Biochemist: The surface we want to bind is crowded with acids. They run along a strand and into the loop after it, while a neighbouring helix offers a threonine, a tyrosine and an arginine, and a second loop closes the far side. A binder needs positive charge for the acids, a negative group for the lone arginine, and something flat and greasy to cover the helix. The target is the Pcc1-like subunit of the KEOPS complex from Thermosphaera aggregans, and the binder is a nanobody. Residues are numbered sequentially along each chain, not by an antibody scheme.

Target sequence: MRRFKATVKVSSSNPVFITSVYRMLHPDNATPPRGVTVEEVVDEEATSYELVFTAPGGLKELRTLKGSVDEVLKLLEVAEKLAMFK

Starting nanobody: QVQLQESGGGLVQAGGSLRLSCAASERTPSSYAIGWFRQAPGREREFLAQITLRYGDTYYAESVKDRTTISRDNAKNTVYLEMNNLNADDTGIYFCAATRNLRGNRPEDYSYWGQGTQVTVSS

Folding the sequences together gives this model.
Amino acid sequence: MRRFKATVKVSSSNPVFITSVYRMLHPDNATPPRGVTVEEVVDEEATSYELVFTAPGGLKELRTLKGSVDEVLKLLEVAEKLAMFK
Amino acid sequence: QVQLQESGGGLVQAGGSLRLSCAASERTPSSYAIGWFRQAPGREREFLAQITLRYGDTYYAESVKDRTTISRDNAKNTVYLEMNNLNADDTGIYFCAATRNLRGNRPEDYSYWGQGTQVTVSS
């Protein structure tokens, strides 16, 4: 049985940056995409922020998973640009 | 190792409110979130709400979000669940649980569980 998993992990020695990334990507009251589960983890030291997307096998679910990852990467680009102006 | 203990259950009048407490061990890492679930007789456990310990963000099941509040008191290592306008369908065992998944809305997401506290809603 096939399952698809995509992991996006952001690492930094600066906990303020990790918290800022968390705030940008952790939408209040958002529901996960249909057919995809999401796990969201920030470690105790706030030096990493990790998103894990899991989908059952299937082309539709794979496309949904890709869209979720693409959106996260777009938001991470915004976060990096904002860090450049500080 | 996380240890959790619920309290505040009991008999409640229909139309009334409940306020449950979840005492977490002092060594509970701030990276965790605490969630509340309930289980009615003959049914599966139902997610109600989650609060993250470090950031204080809340996440509610759609079916109860209009009458439910989850909150925390970091000084007491305690998480609270308040629910208003109770009816007979709210009868069940209420559990608090802990997870590292800050978007955990399934029982499978949670690694540590309290023993549960019974809430019974009467007319």

How does the starting design meet that surface?

Structural biologist: With all three of its binding loops. In CDR1, S30 and S31 hydrogen-bond to the target's E44. In CDR2, R54 forms a salt bridge with E44, Y55 lies over T19, Y22 and R23, and D57 pairs with R23. In CDR3, N101 and L102 line up along E39 and E40, and R103 reaches the loop at A30. All of this, structures and rankings alike, is the output of a prediction model, and no experiment has checked it.

Biochemist: Then take the edits one at a time, each judged against the working design. Would P29S, in CDR1, be considered an affinity-maturing change?

Structural biologist: No, it is predicted to erode affinity, and by a large margin, so the starting design remains the working design. P29 only grazes the target's E44, and with serine there the model no longer settles on a trustworthy binding pose. So slight a contact doesn't explain so large a loss. Proline is stiffer than serine, so a change in loop shape is possible, but that is a guess.

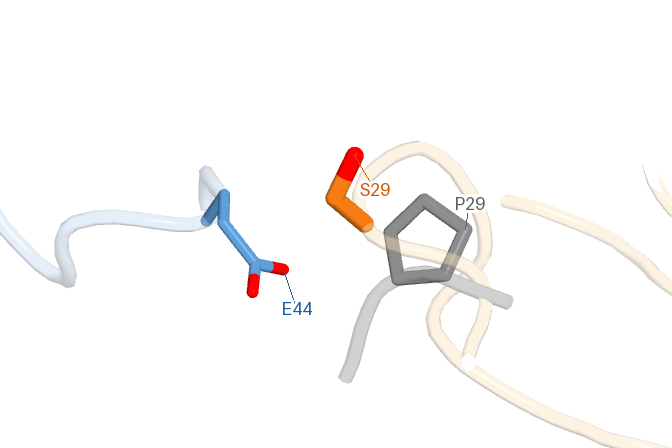
P29S laid onto the earlier design's pose, with the target's E44; the old side chain is gray, the new one orange and the target blue. These views use one predicted model apiece and draw its polar contacts as dashes; the text follows the consensus of the predictions, so the two can differ.

Biochemist: Give me a call on S30P/Y55N, one edit in CDR1 and one in CDR2: keep, cut, or indifferent?

Structural biologist: Cut; binding is predicted to worsen greatly. S30 gives E44 two hydrogen bonds, one of them from its backbone. Y55 hydrogen-bonds to T19, packs on T19, Y22 and R23, and bonds to R23 through its backbone. The double variant has no reliable pose. Proline has no backbone N-H to donate and asparagine has no aromatic ring, so either edit could plausibly do harm, and the pair can't say which does.

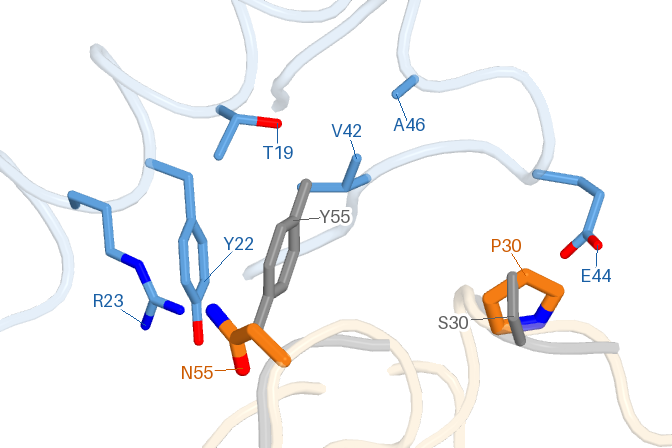
S30P/Y55N laid onto the earlier design's pose, with target residues T19, Y22, R23, V42, E44 and A46.

Biochemist: Should S111A, late in CDR3, be considered a gain-of-binding variant?

Structural biologist: No, it is predicted to lose binding, and heavily. S111 has no lasting contact with the target, yet the alanine version leaves the model without a dependable pose. The interface contacts don't account for that. The working design is unchanged.

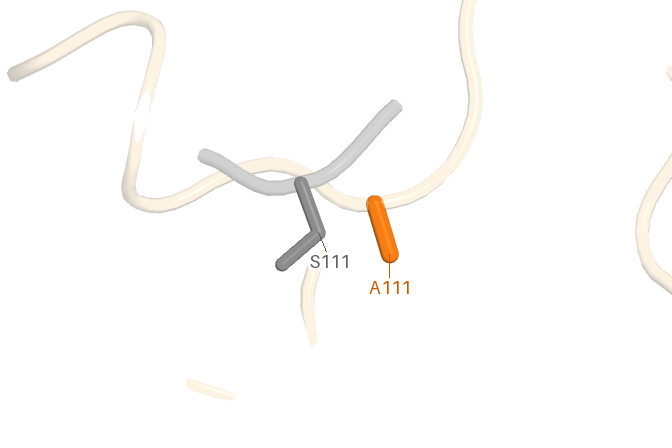
S111A, with no target residue close enough to be drawn.

Biochemist: Could R100G/R103N, both in CDR3, weaken the interaction with the target?

Structural biologist: Yes, the model expects it to be much weaker. R100 lies at the edge of E40 and V41, touching them only lightly. R103 does more, with its side chain hydrogen-bonded to the backbone of A30 and packed on E40. With both replaced, the pose is lost. The likely reason is that two positive charges have gone from beside an acidic strand, though the trial doesn't separate them.

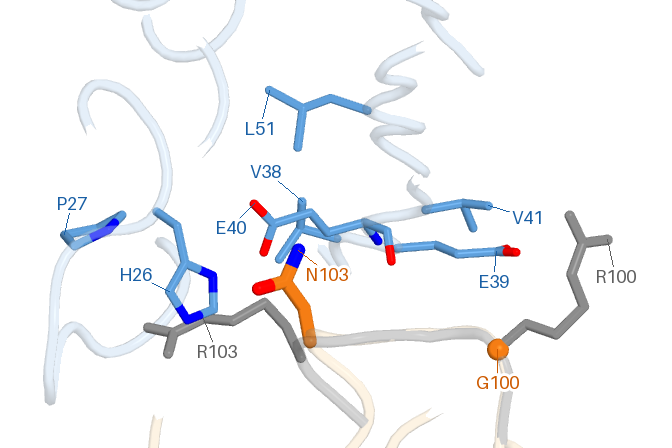
R100G/R103N laid onto the earlier design's pose, with target residues H26, P27, V38, E39, E40, V41 and L51.

Biochemist: For my report I need a short answer: what is the expected effect on binding of Y55P/L102I, which spans CDR2 and CDR3?

Structural biologist: Expected to diminish it, by a wide margin. Y55 covers the helix at T19, Y22 and R23. L102 packs on Y22, E40 and V42, and pairs backbone to backbone with E40. Neither set of contacts can be relied on in the variant, which has no confident placement. Proline removes the aromatic ring, a plausible cause, while isoleucine is about as greasy as leucine. Even so, the blame can't be divided from this pair alone.

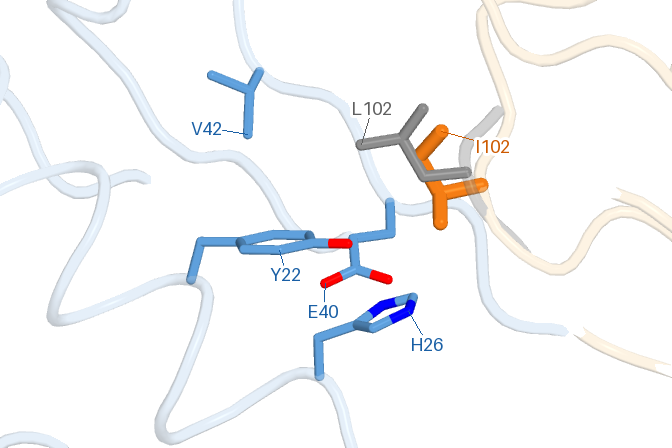
L102I laid onto the earlier design's pose, with target residues Y22, H26, E40 and V42.

Biochemist: Does R54I/Y55F, two neighbours in CDR2, make this binder a better binder?

Structural biologist: No, a far worse one by prediction. R54 forms a salt bridge with E44, packs on it, and hydrogen-bonds to the backbone of D43 and E44. Isoleucine can do none of that polar work. Phenylalanine keeps the ring of Y55 but not the hydroxyl, so the bond to T19 can't form. The model finds no firm pose, and lost polarity is a reasonable inference for the pair as a whole.

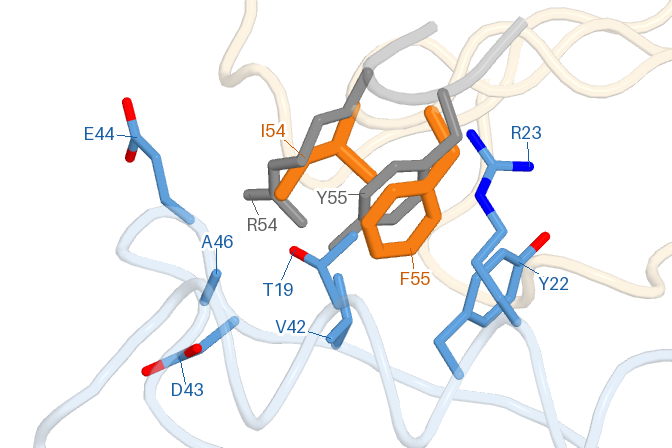
R54I/Y55F, with target residues T19, Y22, R23, V42, D43, E44 and A46.

Biochemist: Would R100E, in CDR3, be considered an affinity-maturing change?

Structural biologist: No, it is predicted to erode affinity severely. R100 has only light contact with E40 and V41, but this edit stands alone, so the loss belongs to it. It turns a positive charge negative beside a strand that already carries E39 and E40. Repulsion is the likely reason the pose falls apart.

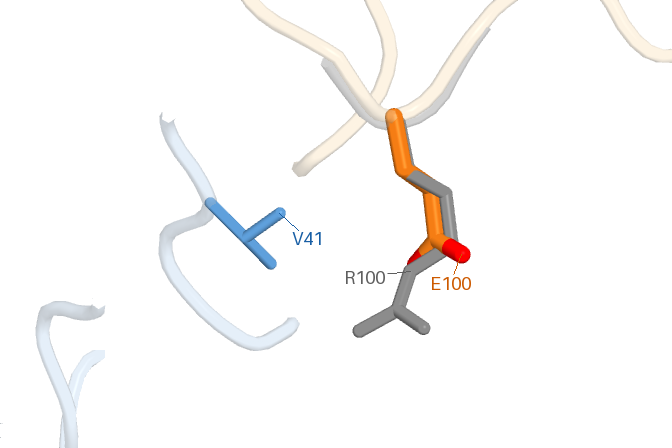
R100E laid onto the earlier design's pose, with the target's V41.

Biochemist: P29H/Y55T, in CDR1 and CDR2: keep, cut, or indifferent?

Structural biologist: Cut; the model has binding falling sharply. P29 merely brushes E44, whereas Y55 holds T19, Y22 and R23. Threonine keeps a hydroxyl but has no ring to spread over the helix, which may be why no convincing pose survives. Histidine at 29 could contribute as well, and nothing here rules it out.

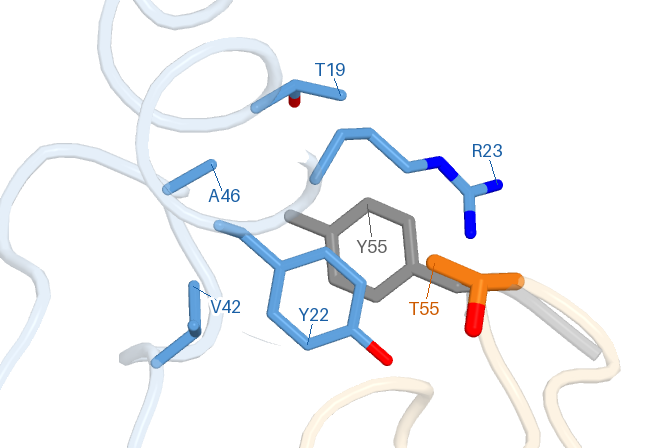
Y55T laid onto the earlier design's pose, with target residues T19, Y22, R23, V42 and A46.

Biochemist: Should T28I, in CDR1, be considered a gain-of-binding variant?

Structural biologist: Yes, it is predicted to gain binding, by a clear step, and I28 joins the working design. The contacts offer no explanation, because neither the threonine nor the isoleucine steadily touches the target. Any benefit would have to be indirect.

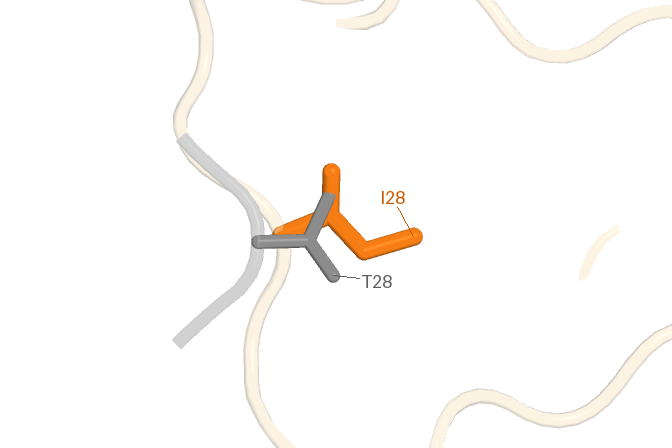
T28I, with no target residue close enough to be drawn.

Biochemist: Could S30H/Y55Q, in CDR1 and CDR2, weaken the interaction with the target?

Structural biologist: Yes, it likely weakens it a great deal. H30 keeps the backbone hydrogen bond to E44 and packs on that residue, but S30's second hydrogen bond is gone. Q55 hydrogen-bonds to R23 and loses both the bond to T19 and the packing on T19, Y22 and R23. D57 also stops packing on H26. Glutamine is polar but not aromatic, so lost cover over the helix is a fair inference, though the two edits came together. The working design still has S30 and Y55.

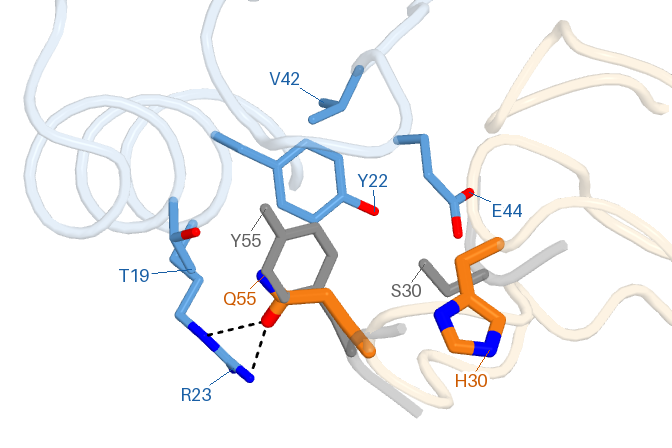
S30H/Y55Q, with target residues T19, Y22, R23, V42 and E44.

Biochemist: A short answer again: what is the expected effect on binding of S30R/N105T, in CDR1 and CDR3?

Structural biologist: Expected to enhance it, clearly, so both edits enter the working design. R30 keeps the backbone hydrogen bond to E44 but not the serine's second one. T105 comes just within reach of A30, where N105 had no steady contact. The larger gain is at an unedited residue: Y59 in CDR2 now packs on P27 and N29, and its side chain hydrogen-bonds to the backbone of P27. A positive arginine also suits an acidic neighbourhood, but how much each edit contributes is unknown.

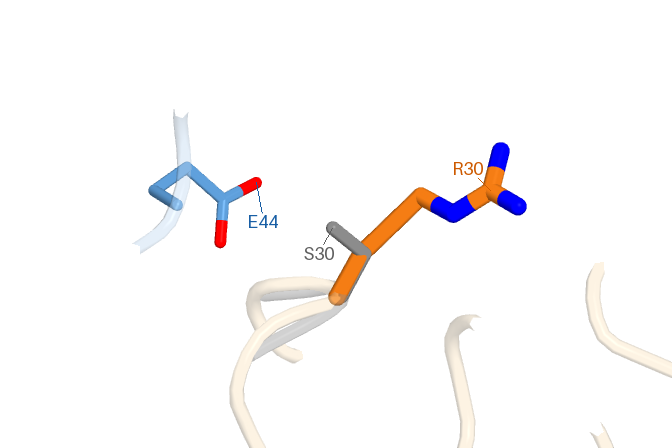
S30R, with the target's E44.

Biochemist: Does Y55S, in CDR2, make this binder a better binder?

Structural biologist: No, a much worse one, according to the model. This time position 55 changes alone. Y55 hydrogen-bonds to T19 and packs on T19, Y22 and R23, and serine leaves no dependable pose. It retains a hydroxyl but is far too small to cover that patch, so the missing ring is the likely cause.

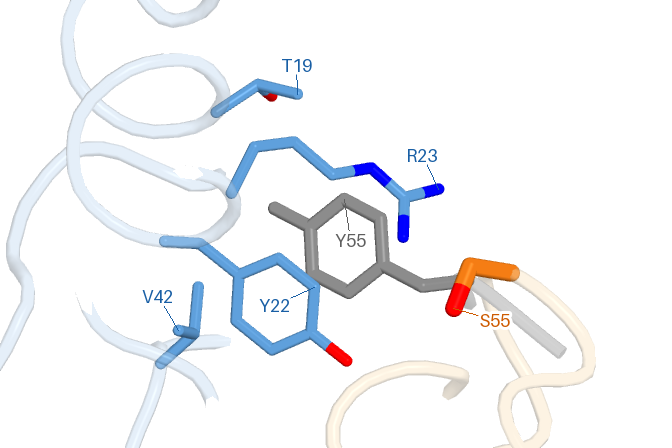
Y55S laid onto the earlier design's pose, with target residues T19, Y22, R23 and V42.

Biochemist: Would D57E/R100G, in CDR2 and CDR3, be considered an affinity-maturing change?

Structural biologist: No, it is predicted to erode affinity badly. D57 forms a salt bridge with R23, hydrogen-bonds to Y22, and packs on Y22 and H26. Glutamate has the same charge but is longer, and may not fit the same space. Glycine at 100 gives up a positive charge near E40. Either could be behind the lost pose, and the trial doesn't choose between them.

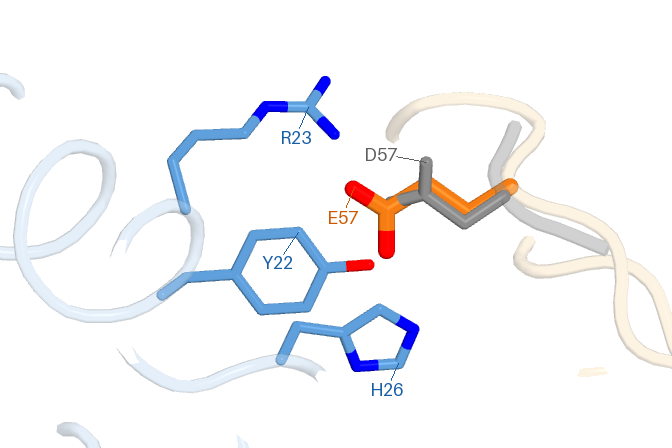
D57E laid onto the earlier design's pose, with target residues Y22, R23 and H26.

Biochemist: Give me a call on Y55H, in CDR2: keep, cut, or indifferent?

Structural biologist: Cut; binding is predicted to worsen greatly, again from a single edit. H55 still packs on Y22 but loses T19 and R23. The disturbance spreads: S31 drops a hydrogen bond to E44, and Y59 lets go of H26. Histidine is aromatic too, so a ring alone doesn't seem to be enough here. Its smaller size probably costs coverage.

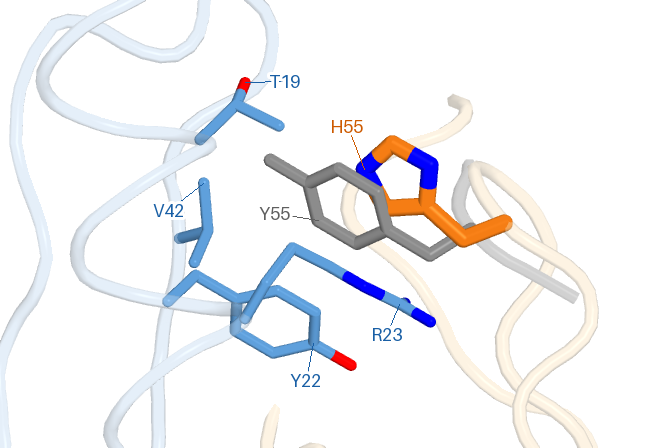
Y55H, with target residues T19, Y22, R23 and V42.

Biochemist: Should T58N, in CDR2, be considered a gain-of-binding variant?

Structural biologist: No, binding is predicted to be neutral, so the working design keeps T58. The threonine's faint contact with D28 disappears, and Y59 no longer packs on D28. Both are marginal to the interface, which probably explains why so little changes.

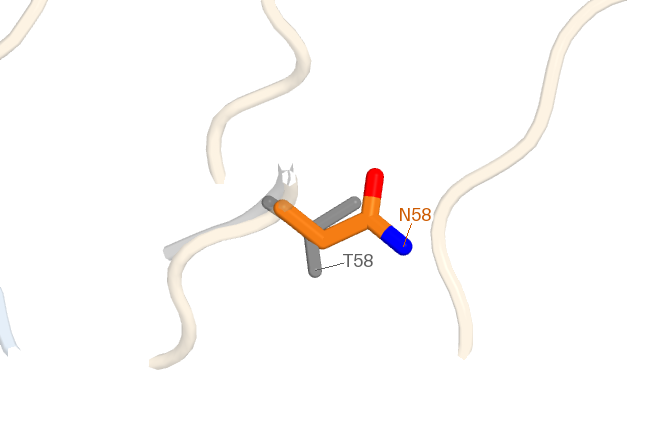
T58N, with no target residue close enough to be drawn.

Biochemist: Could S31N/L102F, in CDR1 and CDR3, weaken the interaction with the target?

Structural biologist: Yes, the prediction is a large weakening. F102 keeps every contact L102 had: the packing on Y22, E40 and V42 and the backbone pairing with E40. N31 packs on D43 and E44 but loses both of S31's hydrogen bonds to E44. Bonds also vanish from R30 to E44, Y55 to T19, and Y59 to H26. The loss of polar contacts fits the result, but a bulkier side chain at 102 might be what shifts the others.

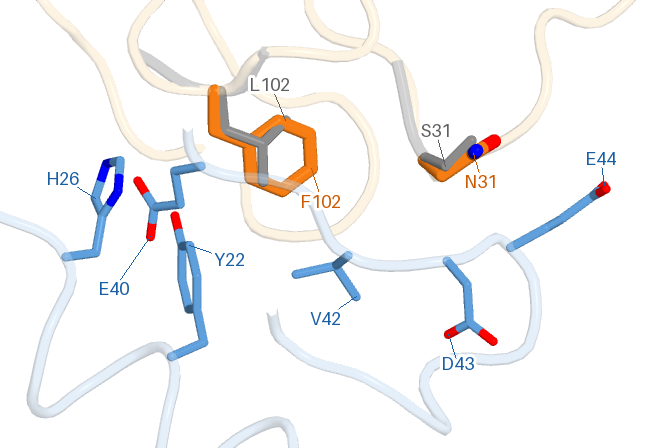
S31N/L102F, with target residues Y22, H26, E40, V42, D43 and E44.

Biochemist: And R30T/R54T, in CDR1 and CDR2: what is the expected effect on binding?

Structural biologist: Expected to diminish it strongly. R30 bonds to E44 through its backbone, while R54 packs on E44 and uses its side chain to hydrogen-bond to the backbone of D43 and E44. Swapping both for threonine leaves no trustworthy pose. Two positive charges are lost next to acids, a likely reason, though their shares can't be told apart. Both arginines stay.

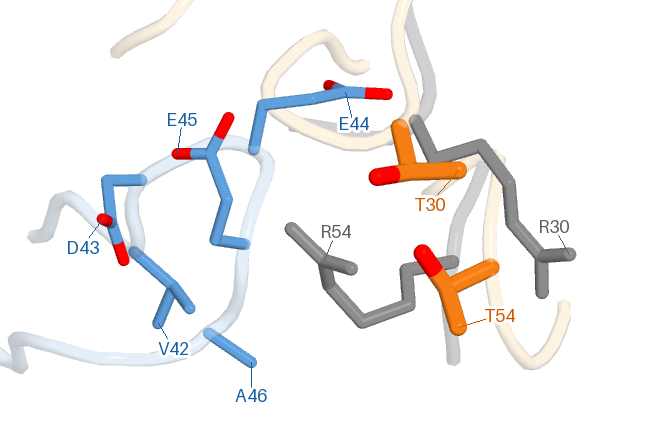
R30T/R54T laid onto the earlier design's pose, with target residues V42, D43, E44, E45 and A46.

Biochemist: Does R106L, in CDR3, make this binder a better binder?

Structural biologist: No, a worse one by prediction, though the drop is plain rather than drastic. R106 just reaches T37, and leucine has no steady contact at all. Giving up a positive charge near an acidic strand may add to the cost.

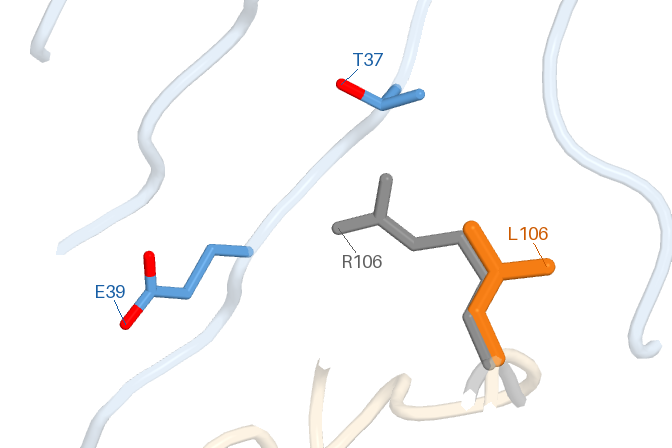
R106L, with target residues T37 and E39.

Biochemist: Would R54Y/Y55F, in CDR2, be considered an affinity-maturing change?

Structural biologist: No, it is predicted to erode affinity by a large margin. F55 packs on T19, Y22, R23 and V42 and has a backbone bond to R23, but the hydrogen bond to T19 is gone. Y54 gives up R54's hold on D43 and E44 and only skims A46. S31 loses a hydrogen bond to E44, and Y59 loses H26. Since the ring at 55 still packs well, the missing arginine is a reasonable suspect, but the lost hydroxyl changed with it.

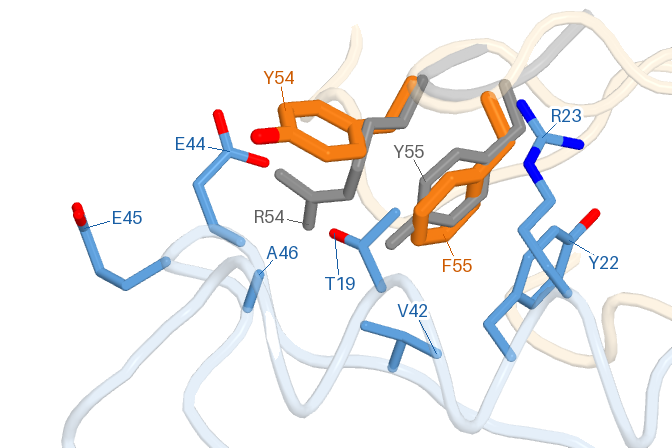
R54Y/Y55F, with target residues T19, Y22, R23, V42, E44, E45 and A46.

Biochemist: So which design comes out on top, and how does it compare with the start?

Structural biologist: The one carrying T28I, S30R and N105T. It is predicted to bind far better than the starting nanobody, with a confident interface, though whether it binds in reality is unknown.

Final nanobody: QVQLQESGGGLVQAGGSLRLSCAASERIPRSYAIGWFRQAPGREREFLAQITLRYGDTYYAESVKDRTTISRDNAKNTVYLEMNNLNADDTGIYFCAATRNLRGTRPEDYSYWGQGTQVTVSS

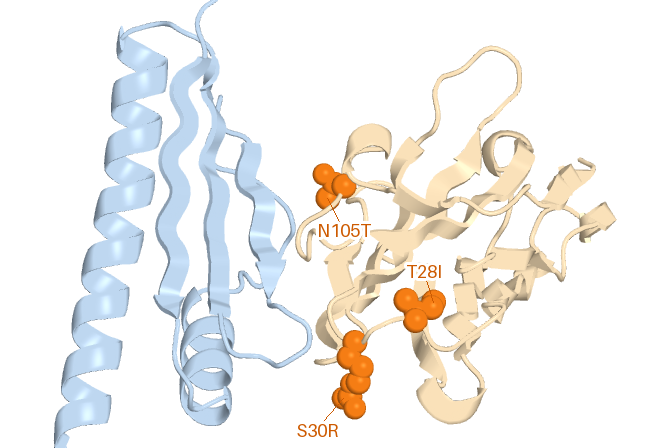
The whole final complex, target pale blue and binder pale orange, with the side chains that differ from the start as orange spheres.

Biochemist: What does this target want from a binder?

Structural biologist: The predictions favor a large aromatic with a hydroxyl over the helix. Y55 fills that role on T19, Y22 and R23, and no replacement is tolerated. Serine and histidine fail on their own; asparagine, proline, threonine, glutamine and phenylalanine fail alongside a second edit, so the case against those is less certain.

Biochemist: And the acids?

Structural biologist: They call for positive charge. R54 holds D43 and E44, and each trial that removes it fails, always with another edit present. In the final design R103 forms a salt bridge with E40 and reaches the backbone of L25; its one replacement came paired with a change at R100. R100 should not become an acid, and R106 is better left as arginine. At 30, arginine is favored, but it arrived together with N105T.

Biochemist: Where does a negative charge belong?

Structural biologist: Opposite R23, where D57 sits. Glutamate there was tried only with R100G, so the preference for aspartate is tentative. Elsewhere acids are a risk: the final design still has D109 uncomfortably close to E39, and no trial touches it.

Biochemist: And the rest of the interface?

Structural biologist: Keep a small hydroxyl at S31 for E44, and a medium-sized greasy side chain at L102 against Y22 and V42, remembering that both were tested only in pairs. Y59 covers the loop from H26 to A30, and N101 holds E39 and the backbone of E40; neither was ever edited, so their contacts are the only evidence. T58 looks forgiving, at least toward asparagine. Finally, be careful with residues that hardly touch the target. P29S and S111A are each predicted to be very damaging, and T28I helpful, for reasons the contacts don't show.